# Fitting a minibinder to a Streptomyces lasso peptide B2 protein

A phenylalanine on a loop is the landmark of this site on the lasso peptide biosynthesis B2 protein from Streptomyces. The starting design, a 77-residue minibinder, surrounds it with side chains from its first helix and second strand. All structures and effects on binding described here come from computation, not experiment.

Target sequence: MSLPGVGERAVRLAPHRQVEARLAVGAARLLVKLKPGRLRRVLAVLSRGARPAGRARALRARQAAVSVSVRCAGLGCLQRSVAAALLCRLHGEWPDWCSGFRTRPFGAHAWIEVDGEPVGEGGAIGAFRTVLAVRADPVPGRVPRAERLRGGRSVRPGEGVGEGYGRG

Starting binder: DDAVEFQGVLMRLSEYIHKNISLKGITPLSGEPYFEDGIVYVNFEAKGKKLVAKVSYEATEEDVKKAVEELVELINQ

This is the structural model for those sequences.
Amino acid sequence: MSLPGVGERAVRLAPHRQVEARLAVGAARLLVKLKPGRLRRVLAVLSRGARPAGRARALRARQAAVSVSVRCAGLGCLQRSVAAALLCRLHGEWPDWCSGFRTRPFGAHAWIEVDGEPVGEGGAIGAFRTVLAVRADPVPGRVPRAERLRGGRSVRPGEGVGEGYGRG
Amino acid sequence: DDAVEFQGVLMRLSEYIHKNISLKGITPLSGEPYFEDGIVYVNFEAKGKKLVAKVSYEATEEDVKKAVEELVELINQ
């Protein structure tokens, strides 16, 4: 379940911004159908040469995706996050693209960050542990900032689909 | 890359679980999810039952849907 950002409000966009947003959302829809490894590789390639996104642009990019797509306004967090990154890329910028999970209750999510801070997410985002990120390279001379601690975890051993009665 | 395949399965599983109202409020996991030999393991606690979803990183969309349907069936027994 993708909790943060569900049911987000649309904003008005200038016509050329609507076109950009629809193209980015459409491209994101195709990209999220890729296997996860290929998706990350494509995002990594797209991030090359881009400078870190400013927070205002990243937020506007996210809002644009939400405004032109019911899926991005609701439960489509993967498509939303990819679309927002693509919109930043159109302006030579890249936000940190992140994905992770929480355990209580179980949920997995994808979002964007600027300066270690999630962009446009609700307060529940703090419960998510980051597993993957495709980050922008630092720009030389930019003022350093503290990065938030991330909840990324190593993969552990296990089994197939089934019922877990009788804990063993 | 294990982290990528792990998170990919978690994203798909989360999506289908969210779409199923019978699974809303599944909390907490009985253990952390993990990945071993190409299989993602997610332990659930729901309605007093402890359940395990085991999903291959190569699982199709249909395989993930089936796994969620099996969870629903087991929860409602």

Each variant makes one substitution in the reference, the best binder so far.

## 1. Serine 14 to tyrosine

Does serine 14 to tyrosine make binding stronger or weaker? Much weaker, by prediction. In the binder's first helix, Ser14 sits against target Phe106, Gly107 and Ala108 and hydrogen-bonds to the Ala108 backbone. Tyrosine loses Ala108 and the binder adopts a different pose, suggesting that the ring does not fit.

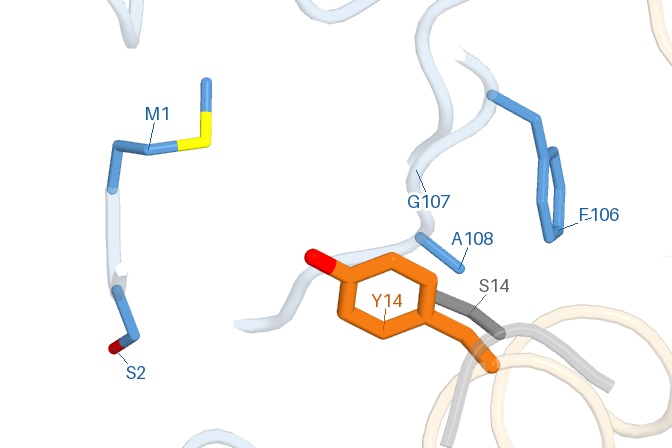
Serine 14 to tyrosine, with the old side chain gray, the new one orange, and target residues including Phe106, Gly107 and Ala108 blue. These views use one predicted model apiece and draw its polar contacts as dashes; the text goes by what most predictions agree on, which may be fewer bonds.

## 2. Glutamate 70 to asparagine

What is the verdict on glutamate 70 to asparagine: tighter, looser or the same? Predicted binding is looser. Glu70, in the binder's second helix, grazes target Val161, while asparagine finds no lasting partner. The binder shifts, gaining contacts elsewhere but separating its Phe44 from target Phe106, which may contribute to the loss.

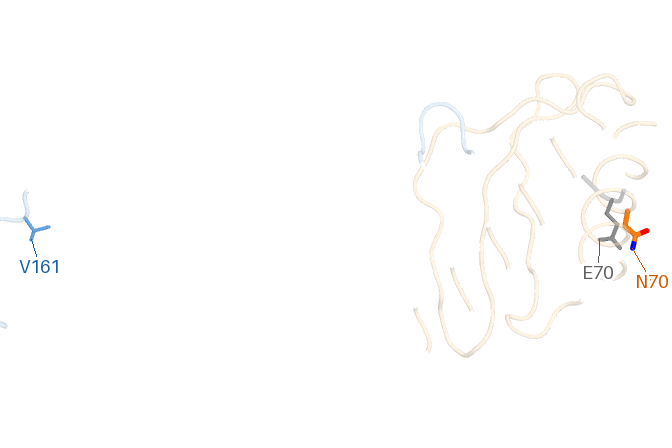
Glutamate 70 to asparagine, beside target Val161.

## 3. Alanine 67 to serine

Is alanine 67 to serine anything to worry about? Yes, binding is predicted to worsen. This second-helix position loses its faint touch on target Val161. As the pose shifts, binder Ile17 also leaves target Phe106, perhaps the more costly change.

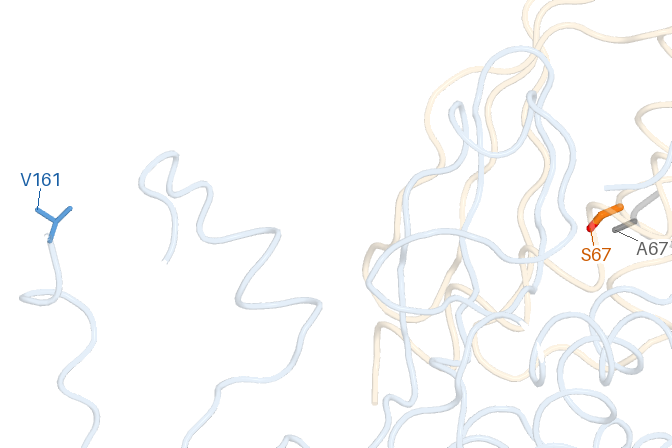
Alanine 67 to serine, beside target Val161.

## 4. Histidine 18 to glutamate

Which word suits binding after histidine 18 to glutamate, stronger or weaker? Neither; it is predicted to be about equal, so histidine stays. On the binder's first helix, His18 rests against target Met1 and Leu75, whereas glutamate only skims Ser2, Pro4 and Leu75. The histidine's packing seems dispensable.

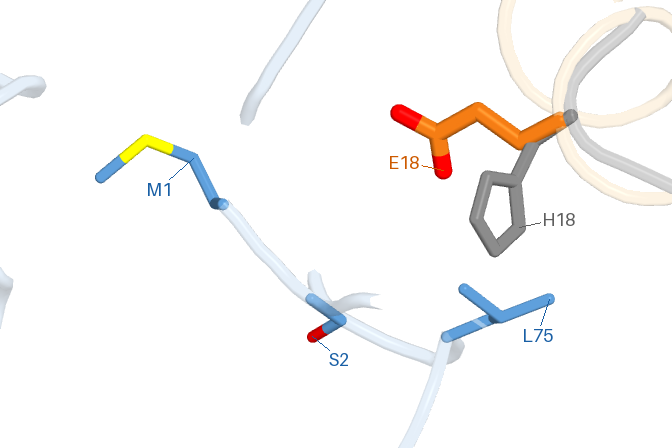
Histidine 18 to glutamate, with target Met1, Ser2 and Leu75.

## 5. Lysine 50 to glutamate

Does lysine 50 to glutamate leave binding tighter, looser or the same? About the same, as modelled. Lys50, on the binder's third strand, brushes target Gly164 and Tyr165, and glutamate makes no consistent contact. So marginal a position apparently tolerates either charge, and the reference stands.

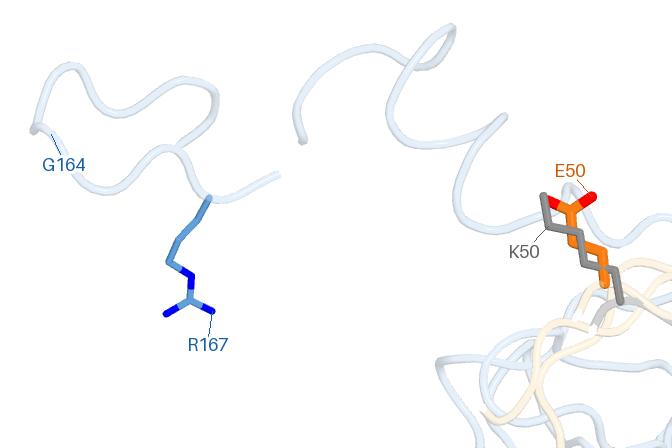
Lysine 50 to glutamate, with target Gly164 and Arg167.

## 6. Serine 14 to valine

Should serine 14 to valine cause concern? Yes, predicted binding is far worse. Valine is branched and lacks the hydroxyl that bonds to the backbone of target Ala108. Either feature could matter, but the variant cannot be placed reliably, so its contacts are unknown.

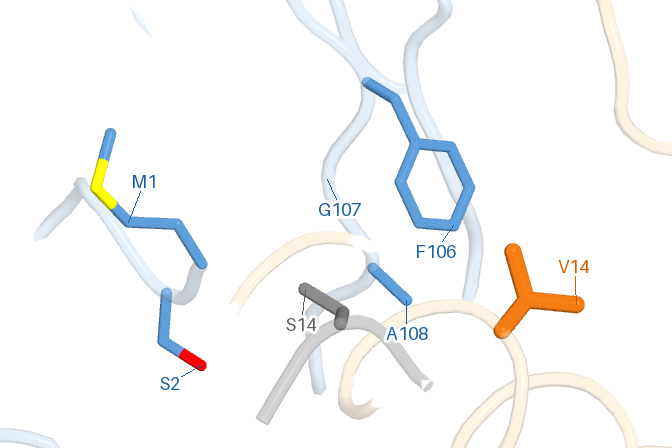
Serine 14 to valine, laid onto the reference pose near target Phe106, Gly107 and Ala108.

## 7. Phenylalanine 44 to isoleucine

Is binding stronger or weaker with phenylalanine 44 to isoleucine? The prediction is weaker. Phe44 reaches from the binder's second strand to target Phe106. With isoleucine, the pose shifts and that contact disappears, probably because the shorter side chain lacks the ring's reach.

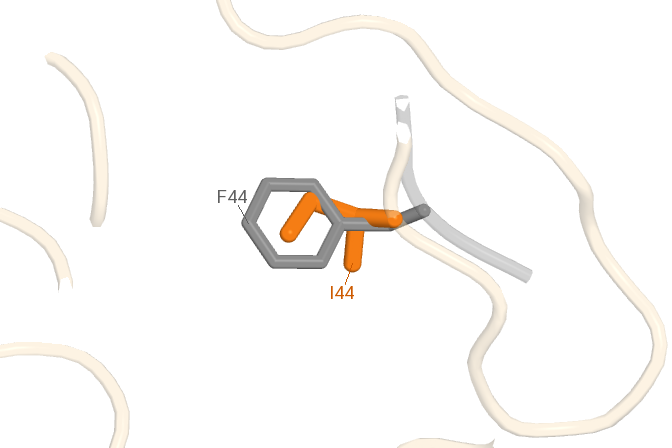
Phenylalanine 44 to isoleucine, with the old binder laid onto the new pose and no target residue near enough to draw.

## 8. Glutamine 7 to lysine

How does glutamine 7 to lysine come out: tighter, looser or the same? Far looser in the prediction, with no dependable pose. Gln7, in the binder's first helix, hydrogen-bonds to target Ser99 and the Gly100 backbone while lying against Val131 and Leu132. Its amide both donates and accepts hydrogen bonds, an arrangement that charged lysine probably cannot replace.

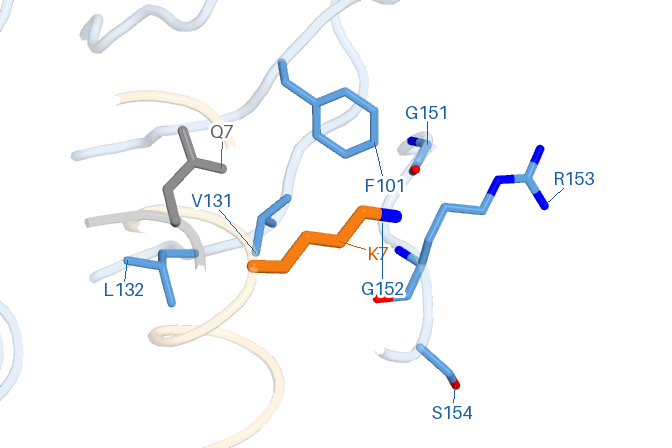
Glutamine 7 to lysine, laid onto the reference pose near target Phe101, Val131 and Leu132.

## 9. Leucine 10 to tryptophan

Is there reason to worry about leucine 10 to tryptophan? Yes, binding is expected to fall sharply. Leu10, on the binder's first helix, nestles against target Phe101 and Phe106. Tryptophan may be too bulky for that space, although the variant's placement is too uncertain to confirm this.

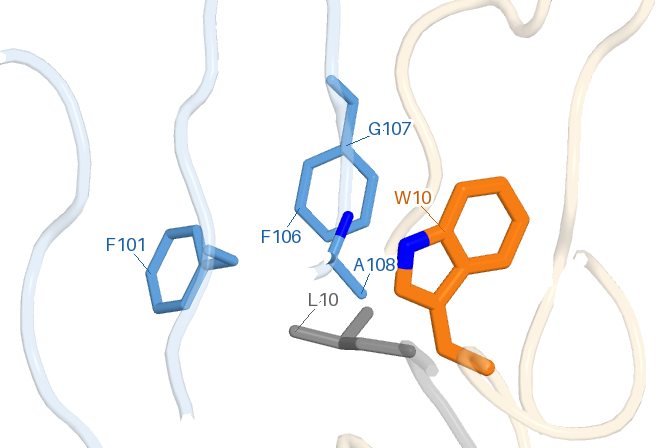
Leucine 10 to tryptophan, with target Phe101, Phe106, Gly107 and Ala108.

## 10. Serine 14 to arginine

Stronger or weaker: which describes binding with serine 14 to arginine? Much weaker, as computed, and no trustworthy pose emerges. Arginine, like tyrosine and valine, is larger than serine. Together, these variants suggest that the space beside target Ala108 suits a small hydrogen-bonding group.

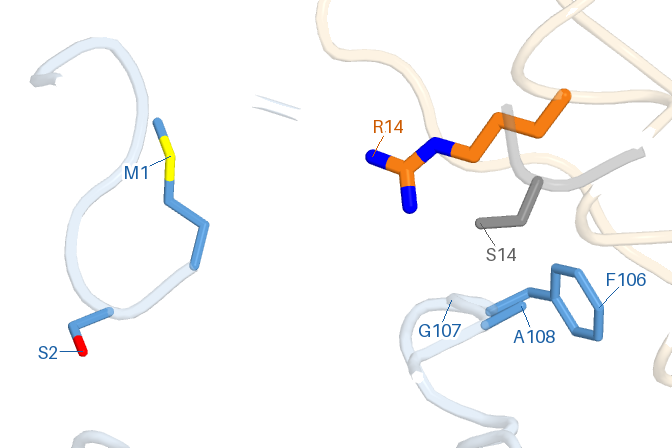
Serine 14 to arginine, near target Phe106, Gly107 and Ala108.

## 11. Serine 30 to alanine

What is the call on serine 30 to alanine: tighter, looser or the same? Far tighter, by prediction, and this variant becomes the reference. Ser30, in a binder loop, has no stable hold on the target. Alanine settles against target Thr103 and Phe106, and its backbone hydrogen-bonds to that of Thr103.

In the shifted pose, binder Pro28 gains a backbone hydrogen bond with target Phe106 and binder Leu29 meets target Arg104, although binder Ser14 stops touching Phe106. Removing the hydroxyl plausibly lets the two loops lie close enough to pair their backbones.

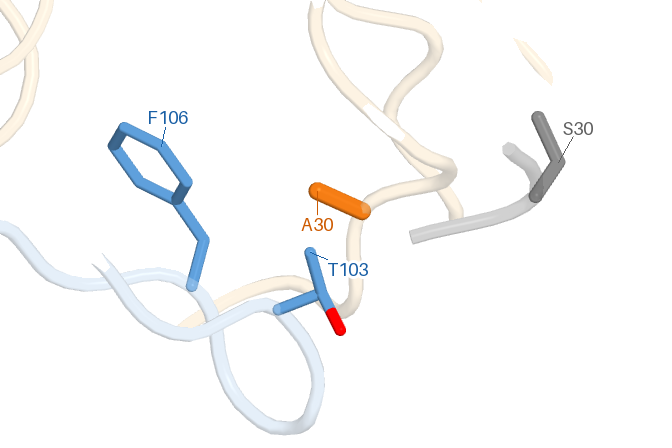
Serine 30 to alanine, with the old binder laid onto the new pose beside target Thr103 and Phe106.

## 12. Methionine 11 to phenylalanine

Should methionine 11 to phenylalanine be a worry? No, it seems to leave predicted binding alone, and methionine is retained. On the binder's first helix, Met11 touches target Leu78, Ala108 and His109. Phenylalanine keeps these and adds Cys77 and Ala110, so broader contact need not bring a benefit.

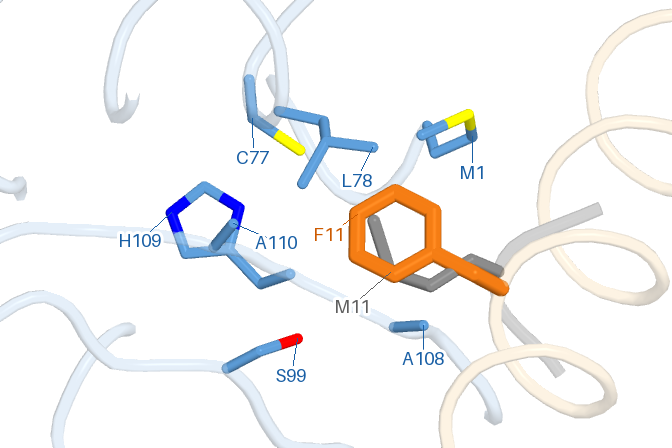
Methionine 11 to phenylalanine, near target Cys77, Leu78, Ala108, His109 and Ala110.

## 13. Alanine 30 to methionine

Does alanine 30 to methionine give stronger or weaker binding? Far weaker, in the model. The binder loop keeps its contacts with target Thr103 and Phe106, including the backbone hydrogen bond, and even adds Phe101. The contacts do not explain the loss, though a long side chain might strain the fit.

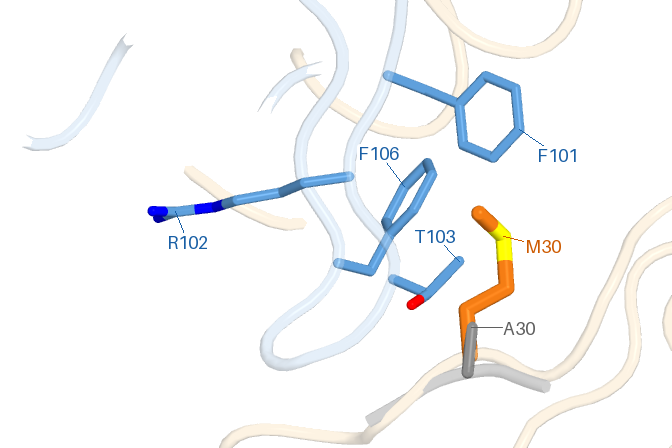
Alanine 30 to methionine, with target Phe101, Arg102, Thr103 and Phe106.

## 14. Leucine 29 to asparagine

Is binding tighter, looser or the same after leucine 29 to asparagine? It is predicted to be tighter, so Asn29 joins Ala30 in the reference. In the binder loop, leucine lies against target Arg104 and Pro105. Asparagine keeps only Arg104, and binder Ala30 loses its packing against target Thr103. A small polar residue may suit the neighbouring arginine, but the contacts alone do not account for the gain.

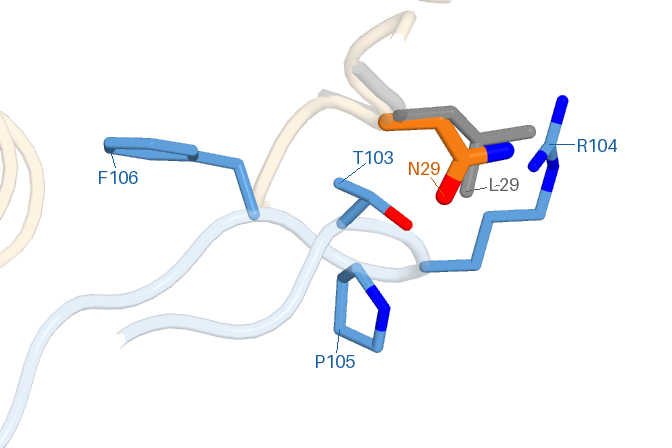
Leucine 29 to asparagine, with target Thr103, Arg104, Pro105 and Phe106.

## 15. Alanine 3 to methionine

Is alanine 3 to methionine cause for concern? No, computed binding hardly changes, and alanine stays. Early in the binder's first helix, Ala3 lightly touches target Val131 and Leu132. Methionine makes fuller contact with Val131 alone, which apparently adds little.

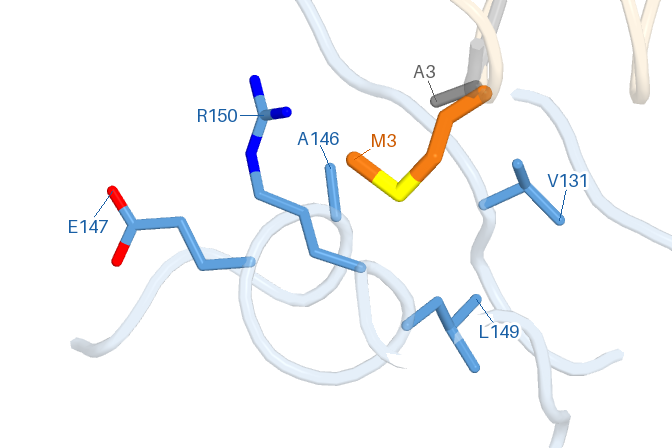
Alanine 3 to methionine, with the old binder laid onto the new pose near target residues including Val131.

## 16. Isoleucine 17 to glutamate

Which way does isoleucine 17 to glutamate move binding, stronger or weaker? Much weaker, according to the prediction. Ile17, on the binder's first helix, presses against target Phe106, which glutamate scarcely reaches. A charged carboxylate is probably a poor replacement for hydrocarbon beside that ring.

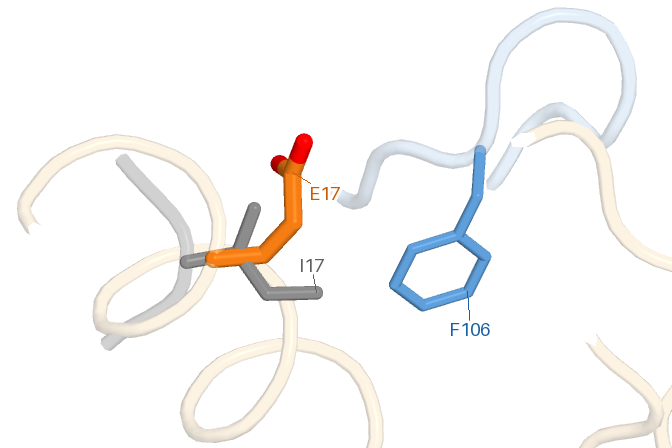
Isoleucine 17 to glutamate, beside target Phe106.

## What does this target want from a binder?

The best design combines serine 30 to alanine with leucine 29 to asparagine. It is predicted to bind far better than the starting design, and its interface is modelled with confidence.

Final binder: DDAVEFQGVLMRLSEYIHKNISLKGITPNAGEPYFEDGIVYVNFEAKGKKLVAKVSYEATEEDVKKAVEELVELINQ

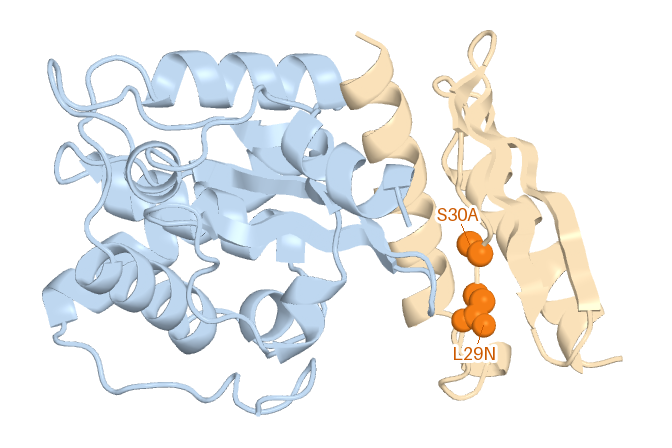
The final complex, with the target pale blue, the binder pale orange, and the substituted side chains of Asn29 and Ala30 as orange spheres.

The predictions favor a nonpolar cradle for target Phe106, built from binder Leu10, Leu13, Ile17, Val42 and Phe44. Alongside it, they favor well-fitted hydrogen bonds from the first helix: Gln7 to target Ser99 and Gly100, and the small Ser14 to target Ala108. In the binder loop, they prefer asparagine at 29 and alanine at 30, with the backbones of Pro28 and Ala30 bonding to target Phe106 and Thr103. Salt bridges from binder Asp1 and Glu32 to target Arg40 and Arg129 are also modelled, though no variant tests them.

The predictions argue against larger side chains at binder positions 10, 14 and 30, lysine at 7, glutamate at 17, and giving up the ring at 44. Even peripheral substitutions at 67 and 70 can shift the pose and weaken predicted binding, while extra packing at 3 or 11 offers no clear gain.